# Mutating a minibinder against a DUF4404 family protein

The target is a DUF4404 family protein from a Myxococcales bacterium.

Target sequence: MPRKRLQEALDALHQQLESTEELGAEDREALVEAIKDIQKALSVSRTAPPSSEGALSRRVYSLIEDLESSHPKVADLLRNVSESLANLGI

Starting binder: SPLNQRVIEEAREARRVVRENPLLSGADAVVKKLRQLRRAARAAGAPNDILRTIRNHQDALFDAENDAEYRARLARILADLDRIEAEVLAA

A model of the two together, with the target as the first chain:
Amino acid sequence: MPRKRLQEALDALHQQLESTEELGAEDREALVEAIKDIQKALSVSRTAPPSSEGALSRRVYSLIEDLESSHPKVADLLRNVSESLANLGI
Amino acid sequence: SPLNQRVIEEAREARRVVRENPLLSGADAVVKKLRQLRRAARAAGAPNDILRTIRNHQDALFDAENDAEYRARLARILADLDRIEAEVLAA
Repeated sequence: MPRKRLQEALDALHQQLESTEELGAEDREALVEAIKDIQKALSVSRTAPPSSEGALSRRVYSLIEDLESSHPKVADLLRNVSESLANLGI
Repeated sequence: SPLNQRVIEEAREARRVVRENPLLSGADAVVKKLRQLRRAARAAGAPNDILRTIRNHQDALFDAENDAEYRARLARILADLDRIEAEVLAA
């Protein structure tokens, strides 16, 4: 269930990116990379590195900070991803 | 341009923040300053490779596990801050 909720949050984010035409190219690149890295972490298995606050989670927080004033819908979806990551302990 | 001058000022400020925070416990201050630099660079129209370089440094600081790794990453940040300032001054 928690893995499925994270995948659903990632799918919603990906779909929002496809409909957000005004997103800067470097911002889009960073979001796509973060999604890829999260999906890779889900597929690699049980040996996720011990988190000292989670490097992936901190990258997602950094993206929220960058985007919340210019792209609030993307930032809201990133918050859902952040919560789902925390629930999985990634 | 006033936007380019802002980038130069933020790069110089970022060097100062890096020098003032030589231990991993100061990483959040460095990350915050790099974000401010990236925002200034974006407003000045910096190429995507410069914006990507700054973001990659922010993300790399999240991966540092000890003071030695952190300092190695700071050294790379300082080198790229010099390059970014030089590129803005040459524009």

All structures and binding effects here are computed, not measured.

## A27E

Binder A27, on helix 2, has no stable contact with the target. A27E is a predicted gain for binding over the starting design. The glutamate forms a salt bridge with target R58, and binder E65 picks up a hydrogen bond to target S51. Pairing another acid with R58 probably explains the gain. This mutant becomes the reference, the design on which further mutations are made and judged.

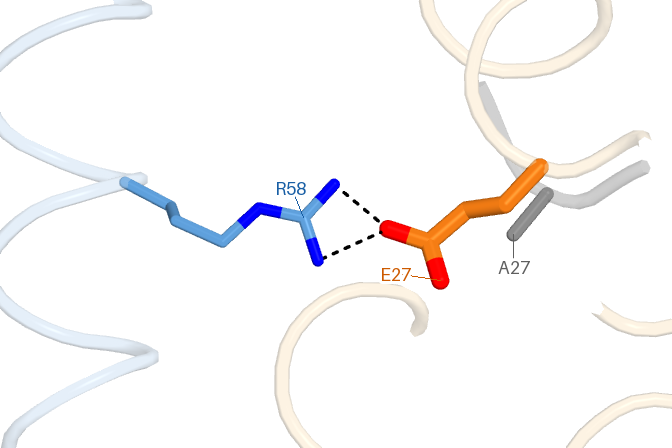
A27E beside target R58, with the old side chain gray, the new one orange and the target blue. The close-ups each come from a single predicted structure, whose polar contacts are dashed; the text follows the consensus of the predictions, so the two can differ.

## E65Q

Binder E65 lies in a loop, resting against target S51 and hydrogen-bonding to it. For E65Q, modelled binding is on a par with the reference. The glutamine loses its hold on S51, which suggests that this contact contributes little. The binder keeps E65.

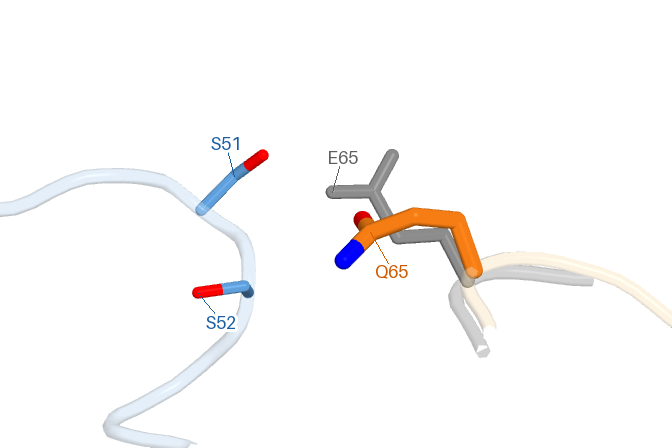
E65Q with target S51 and S52.

## R35N/R38K/R52N

On binder helix 2, R35 hydrogen-bonds to target S62 and pairs with target E65 and D66, while R38 pairs with target E26 and D27. Binder R52, on helix 3, forms a salt bridge with target E29. Carrying R35N/R38K/R52N, the binder is predicted to be far weaker than the reference.

Both asparagines make hydrogen bonds but no salt bridges, and K38 pairs with target E26 and D66. Binder R55 also loses its bridges to target D27 and D66. Removing positive charge opposite an acidic surface is a likely cause, though no single mutation can be blamed. The reference stands.

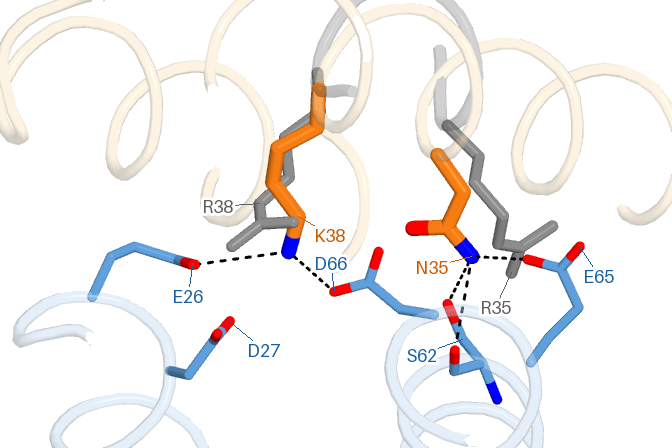
R35N and R38K with target E26, D27, S62, E65 and D66.

## R55Q/N56R/F62L

All three positions are on binder helix 3. R55 touches target A30 and pairs with target E26, D27 and D66; N56 has no lasting partner; F62 lies against target A55, R58, R59 and S62. R55Q/N56R/F62L greatly weakens predicted binding.

The mutant cannot be placed reliably on the target, so its contacts are unknown. Losing the arginine's charge or the aromatic ring could be responsible, but the effects cannot be separated here. The set is discarded.

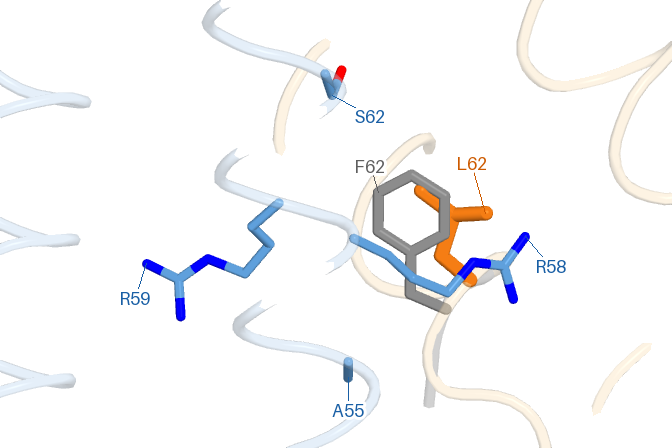
F62L, overlaid on the reference pose, with target A55, R58, R59 and S62.

## R38A/R52W/D59T

Binder R38 forms salt bridges with target E26 and D27, binder R52 with target E29, and binder D59, on helix 3, with target R59. When introduced together, R38A/R52W/D59T severely impair computed binding.

No trustworthy bound arrangement emerges. Each mutation removes a charge that complements the target, a plausible collective cause, and none is kept.

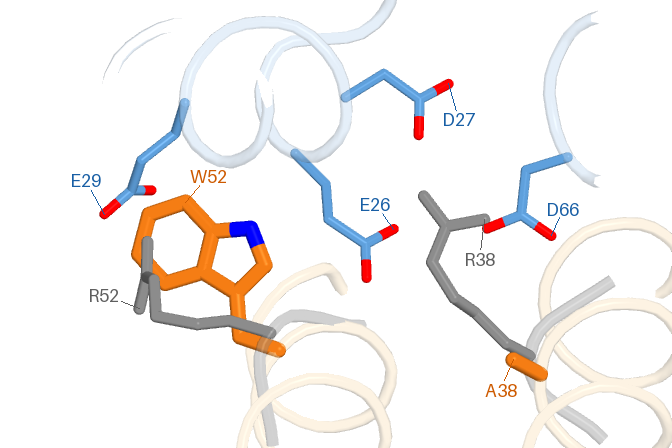
R52W and R38A with target E26, D27, E29 and D66.

## L51F

Binder L51, on helix 3, sits against target E26. The prediction for the L51F mutant is that it binds worse than the reference. Phenylalanine still touches E26, but binder R38 trades target E26 and D27 for D66. The larger ring may disturb the surrounding charge pairs, and leucine stays.

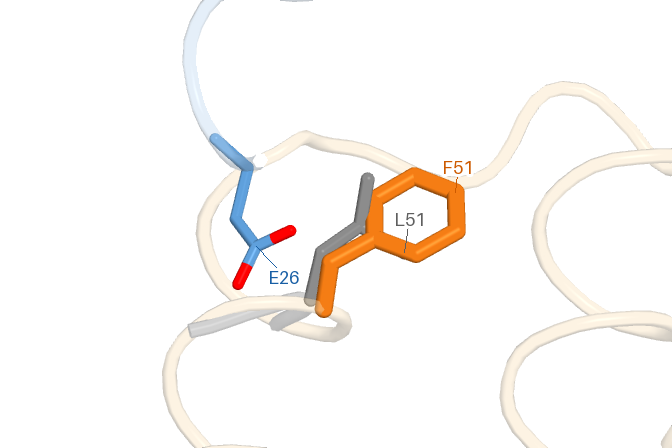
L51F with target E26.

## D63Y

Binder D63, on helix 3, only grazes target A55. D63Y is a gain for predicted binding. The tyrosine lies against target S52, A55 and R59 and hydrogen-bonds to that arginine. Binder R38 and R39 also gain salt bridges to target D66.

The ring probably covers surface that the short aspartate cannot reach, while still offering a polar group. This mutant, now carrying A27E/D63Y, becomes the reference.

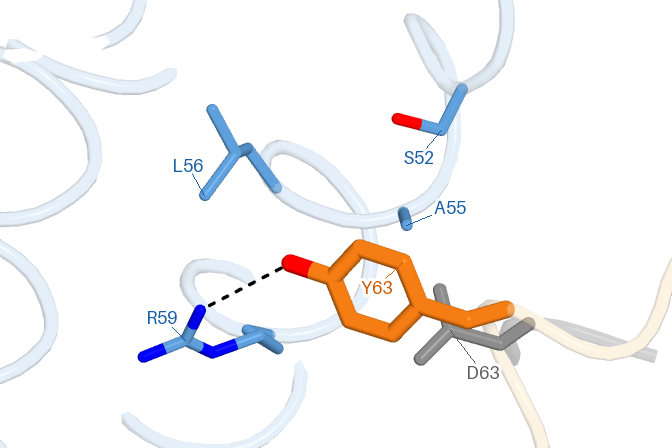
D63Y with target S52, A55, L56 and R59.

## L51F alongside Y63

Binder L51 still contacts target E26 in the new reference. With L51F in this background, the computed result is a loss of binding. The ring keeps that contact, but binder R35 loses its hydrogen bond to target S62, and binder R39 lets go of target E65 and D66. Again, extra bulk seems to unsettle the helix 2 arginines, and the mutation is dropped.

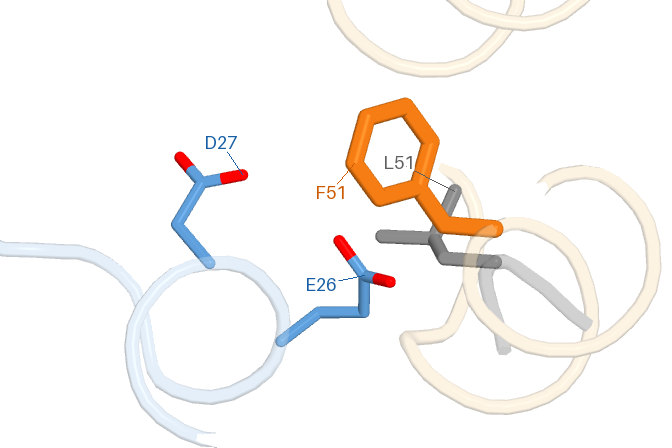
L51F with target E26 and D27.

## F62K

Binder F62 nestles among target A55, R58, R59 and S62. Carrying F62K, the binder is expected to be far weaker than the reference.

The mutant has no dependable placement on the target. Lysine probably fails because it replaces a broad nonpolar face with a positive charge beside the target's arginines. The earlier triple containing F62L is consistent with a need for the ring, which is retained.

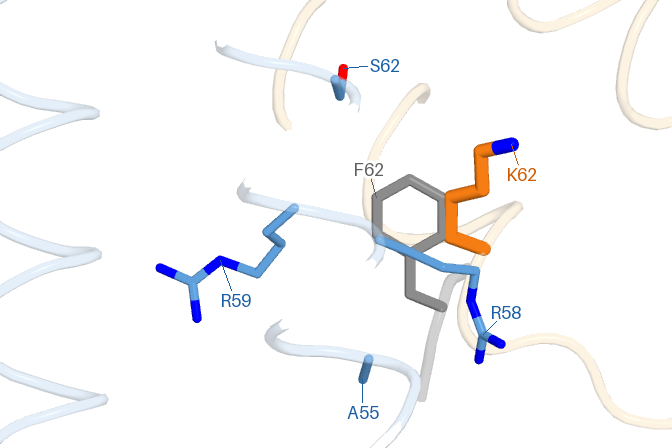
F62K with target A55, R58, R59 and S62.

## R35K

Binder R35 engages target S62, E65 and D66. R35K leaves predicted binding essentially unchanged. Lysine preserves the hydrogen bonding and salt bridges, apparently an adequate substitute, although binder R39 loses its hydrogen bond to the backbone of target E65. The reference is unchanged.

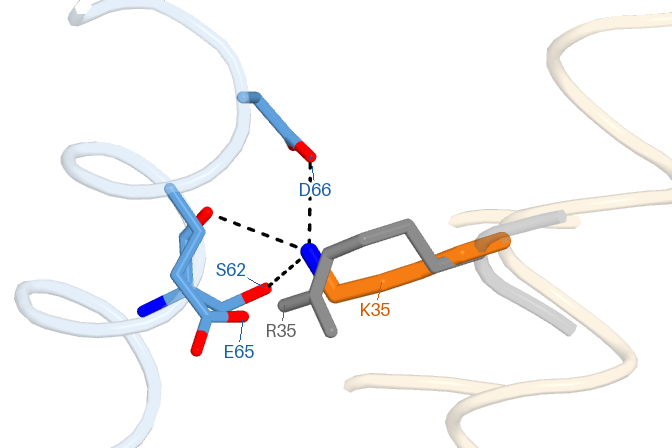
R35K with target S62, E65 and D66.

## L23E

Binder L23 is a loop residue without a regular target partner. When introduced into the reference, L23E has no appreciable effect on modelled binding. The glutamate finds no partner either, which probably explains the result, and the loss of the bridge from binder R39 to target D66 seems tolerable. L23E is not adopted.

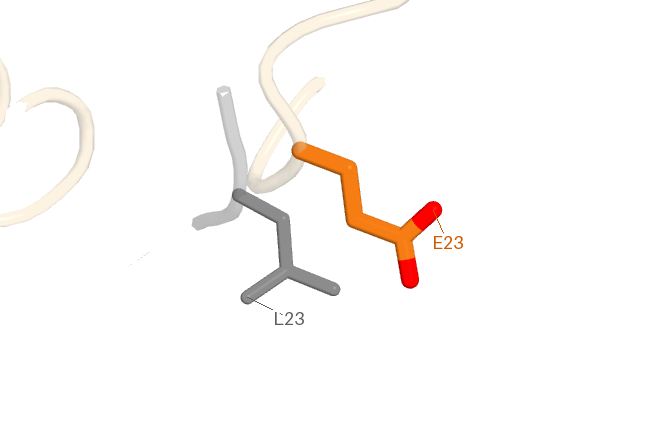
L23E, with no target residue near enough to draw.

## E27D

Binder E27 pairs with target R58. The verdict on the shorter E27D is that it is predicted to bind about as well. Aspartate keeps the salt bridge, so charge appears to matter more than length here. Binder R39 loses target D66 and binder Y63 loses target S52, without evident cost. The reference keeps its glutamate.

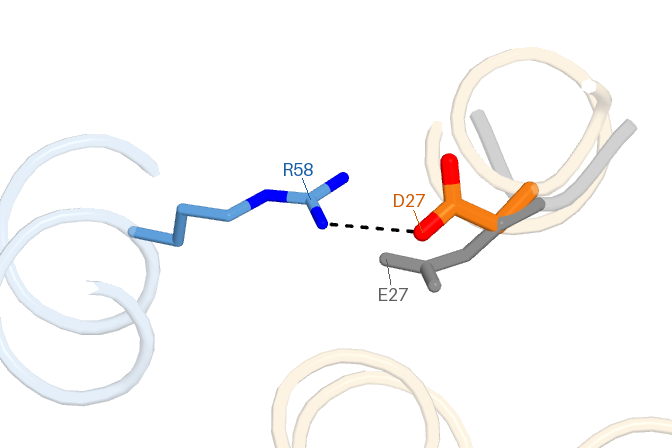
E27D with target R58.

## R35Q

Binder R35 supplies a hydrogen bond to target S62 and a countercharge to target E65 and D66. R35Q is binding-neutral in the prediction.

Glutamine gives up the salt bridges but hydrogen-bonds to target S62 and D66. Binder R42 and N48 gain contacts with target E26, while binder R39 loses its bond to the target backbone. Charge at position 35 seems dispensable, perhaps because these new contacts compensate. The reference stands.

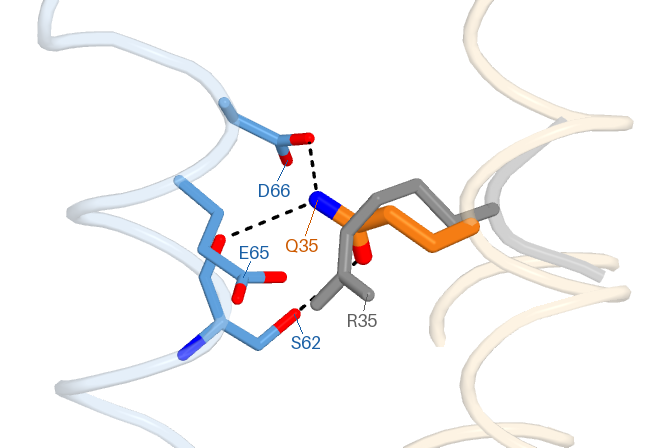
R35Q with target S62, E65 and D66.

## R35K/R39H/N56R

Binder R35 contacts target S62, E65 and D66. One turn along helix 2, R39 bonds to the backbone of target E65 and pairs with target D66, while binder N56 is unengaged. For R35K/R39H/N56R, the computed result is a gain in binding over the reference.

Binder K35 keeps the same partners, H39 merely brushes target D66, and R56 forms a new salt bridge with target E33. Since R35K alone is neutral, that bridge is a plausible explanation, but neither N56R nor R39H is tested alone. All three enter the reference.

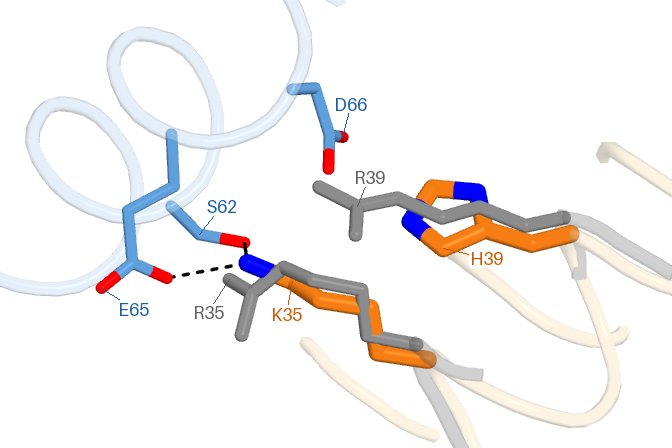
R35K and R39H with target S62, E65 and D66.

## K32R

Binder K32, on helix 2, makes no persistent target contact. Carrying K32R, the binder is predicted to bind much like the reference. Arginine is equally unengaged, so the swap presumably changes little at the interface, and it is not kept.

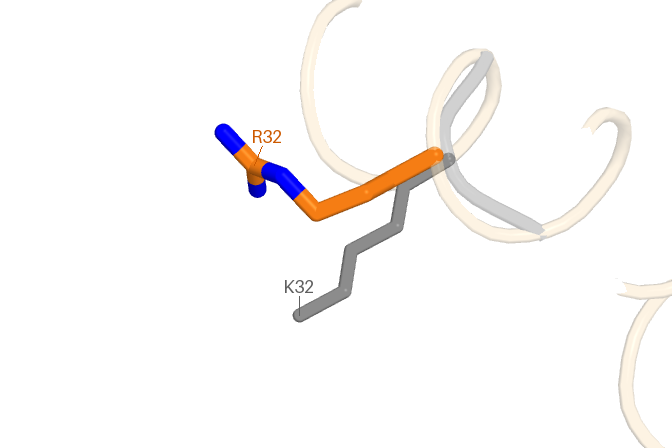
K32R, with no target residue close enough to show.

## D28G/E65R/R73Q

Binder D28, on helix 2, pairs with target R58; binder E65 hydrogen-bonds to target S51; binder R73, on helix 4, has no stable partner. D28G/E65R/R73Q leaves modelled binding about the same.

Binder G28 and Q73 hold no lasting contacts, and R65 only skims target S51. Binder E27 may cover for the lost acid beside target R58. The set is not carried forward.

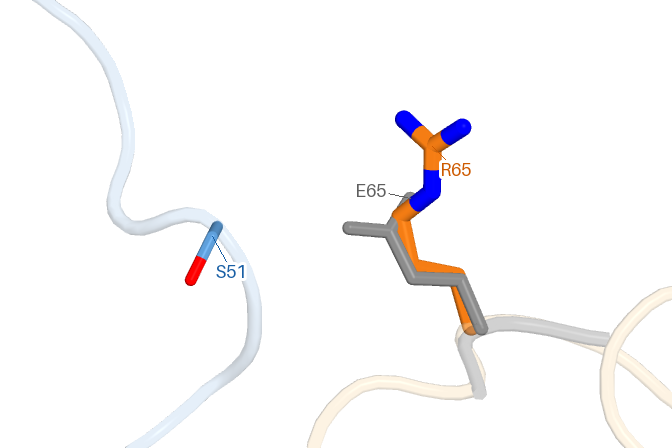
E65R with target S51.

## The final design

The best design carries A27E/R35K/R39H/N56R/D63Y. It is predicted to bind far better than the start, with a confidently modelled interface.

Final binder: SPLNQRVIEEAREARRVVRENPLLSGEDAVVKKLKQLRHAARAAGAPNDILRTIRRHQDALFYAENDAEYRARLARILADLDRIEAEVLAA

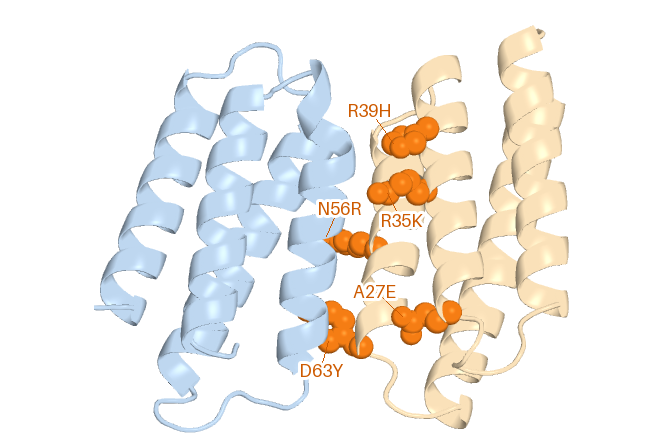
The final complex, with the target pale blue, the binder pale orange and side chains that differ from the start as orange spheres.

## What this target wants

The predictions favor positive charge opposite the target's acidic E26, D27, E29, E33 and D66, supplied by binder arginines at 38, 42, 52, 55 and 56. That evidence comes from contacts and combined mutations, so their individual worth is uncertain. Binder position 35 accepts arginine, lysine or glutamine, all hydrogen-bond donors to target S62.

Around target A55, R58 and R59, the predictions favor aromatic rings and acids on the binder: phenylalanine at 62, tyrosine at 63 and either acid at 27, with D59 retained opposite target R59. The changes tried at binder positions 23, 28, 32, 65 and 73 matter little.

The predictions disfavor lysine at binder position 62, phenylalanine in place of leucine at 51, and removing several interface charges at once.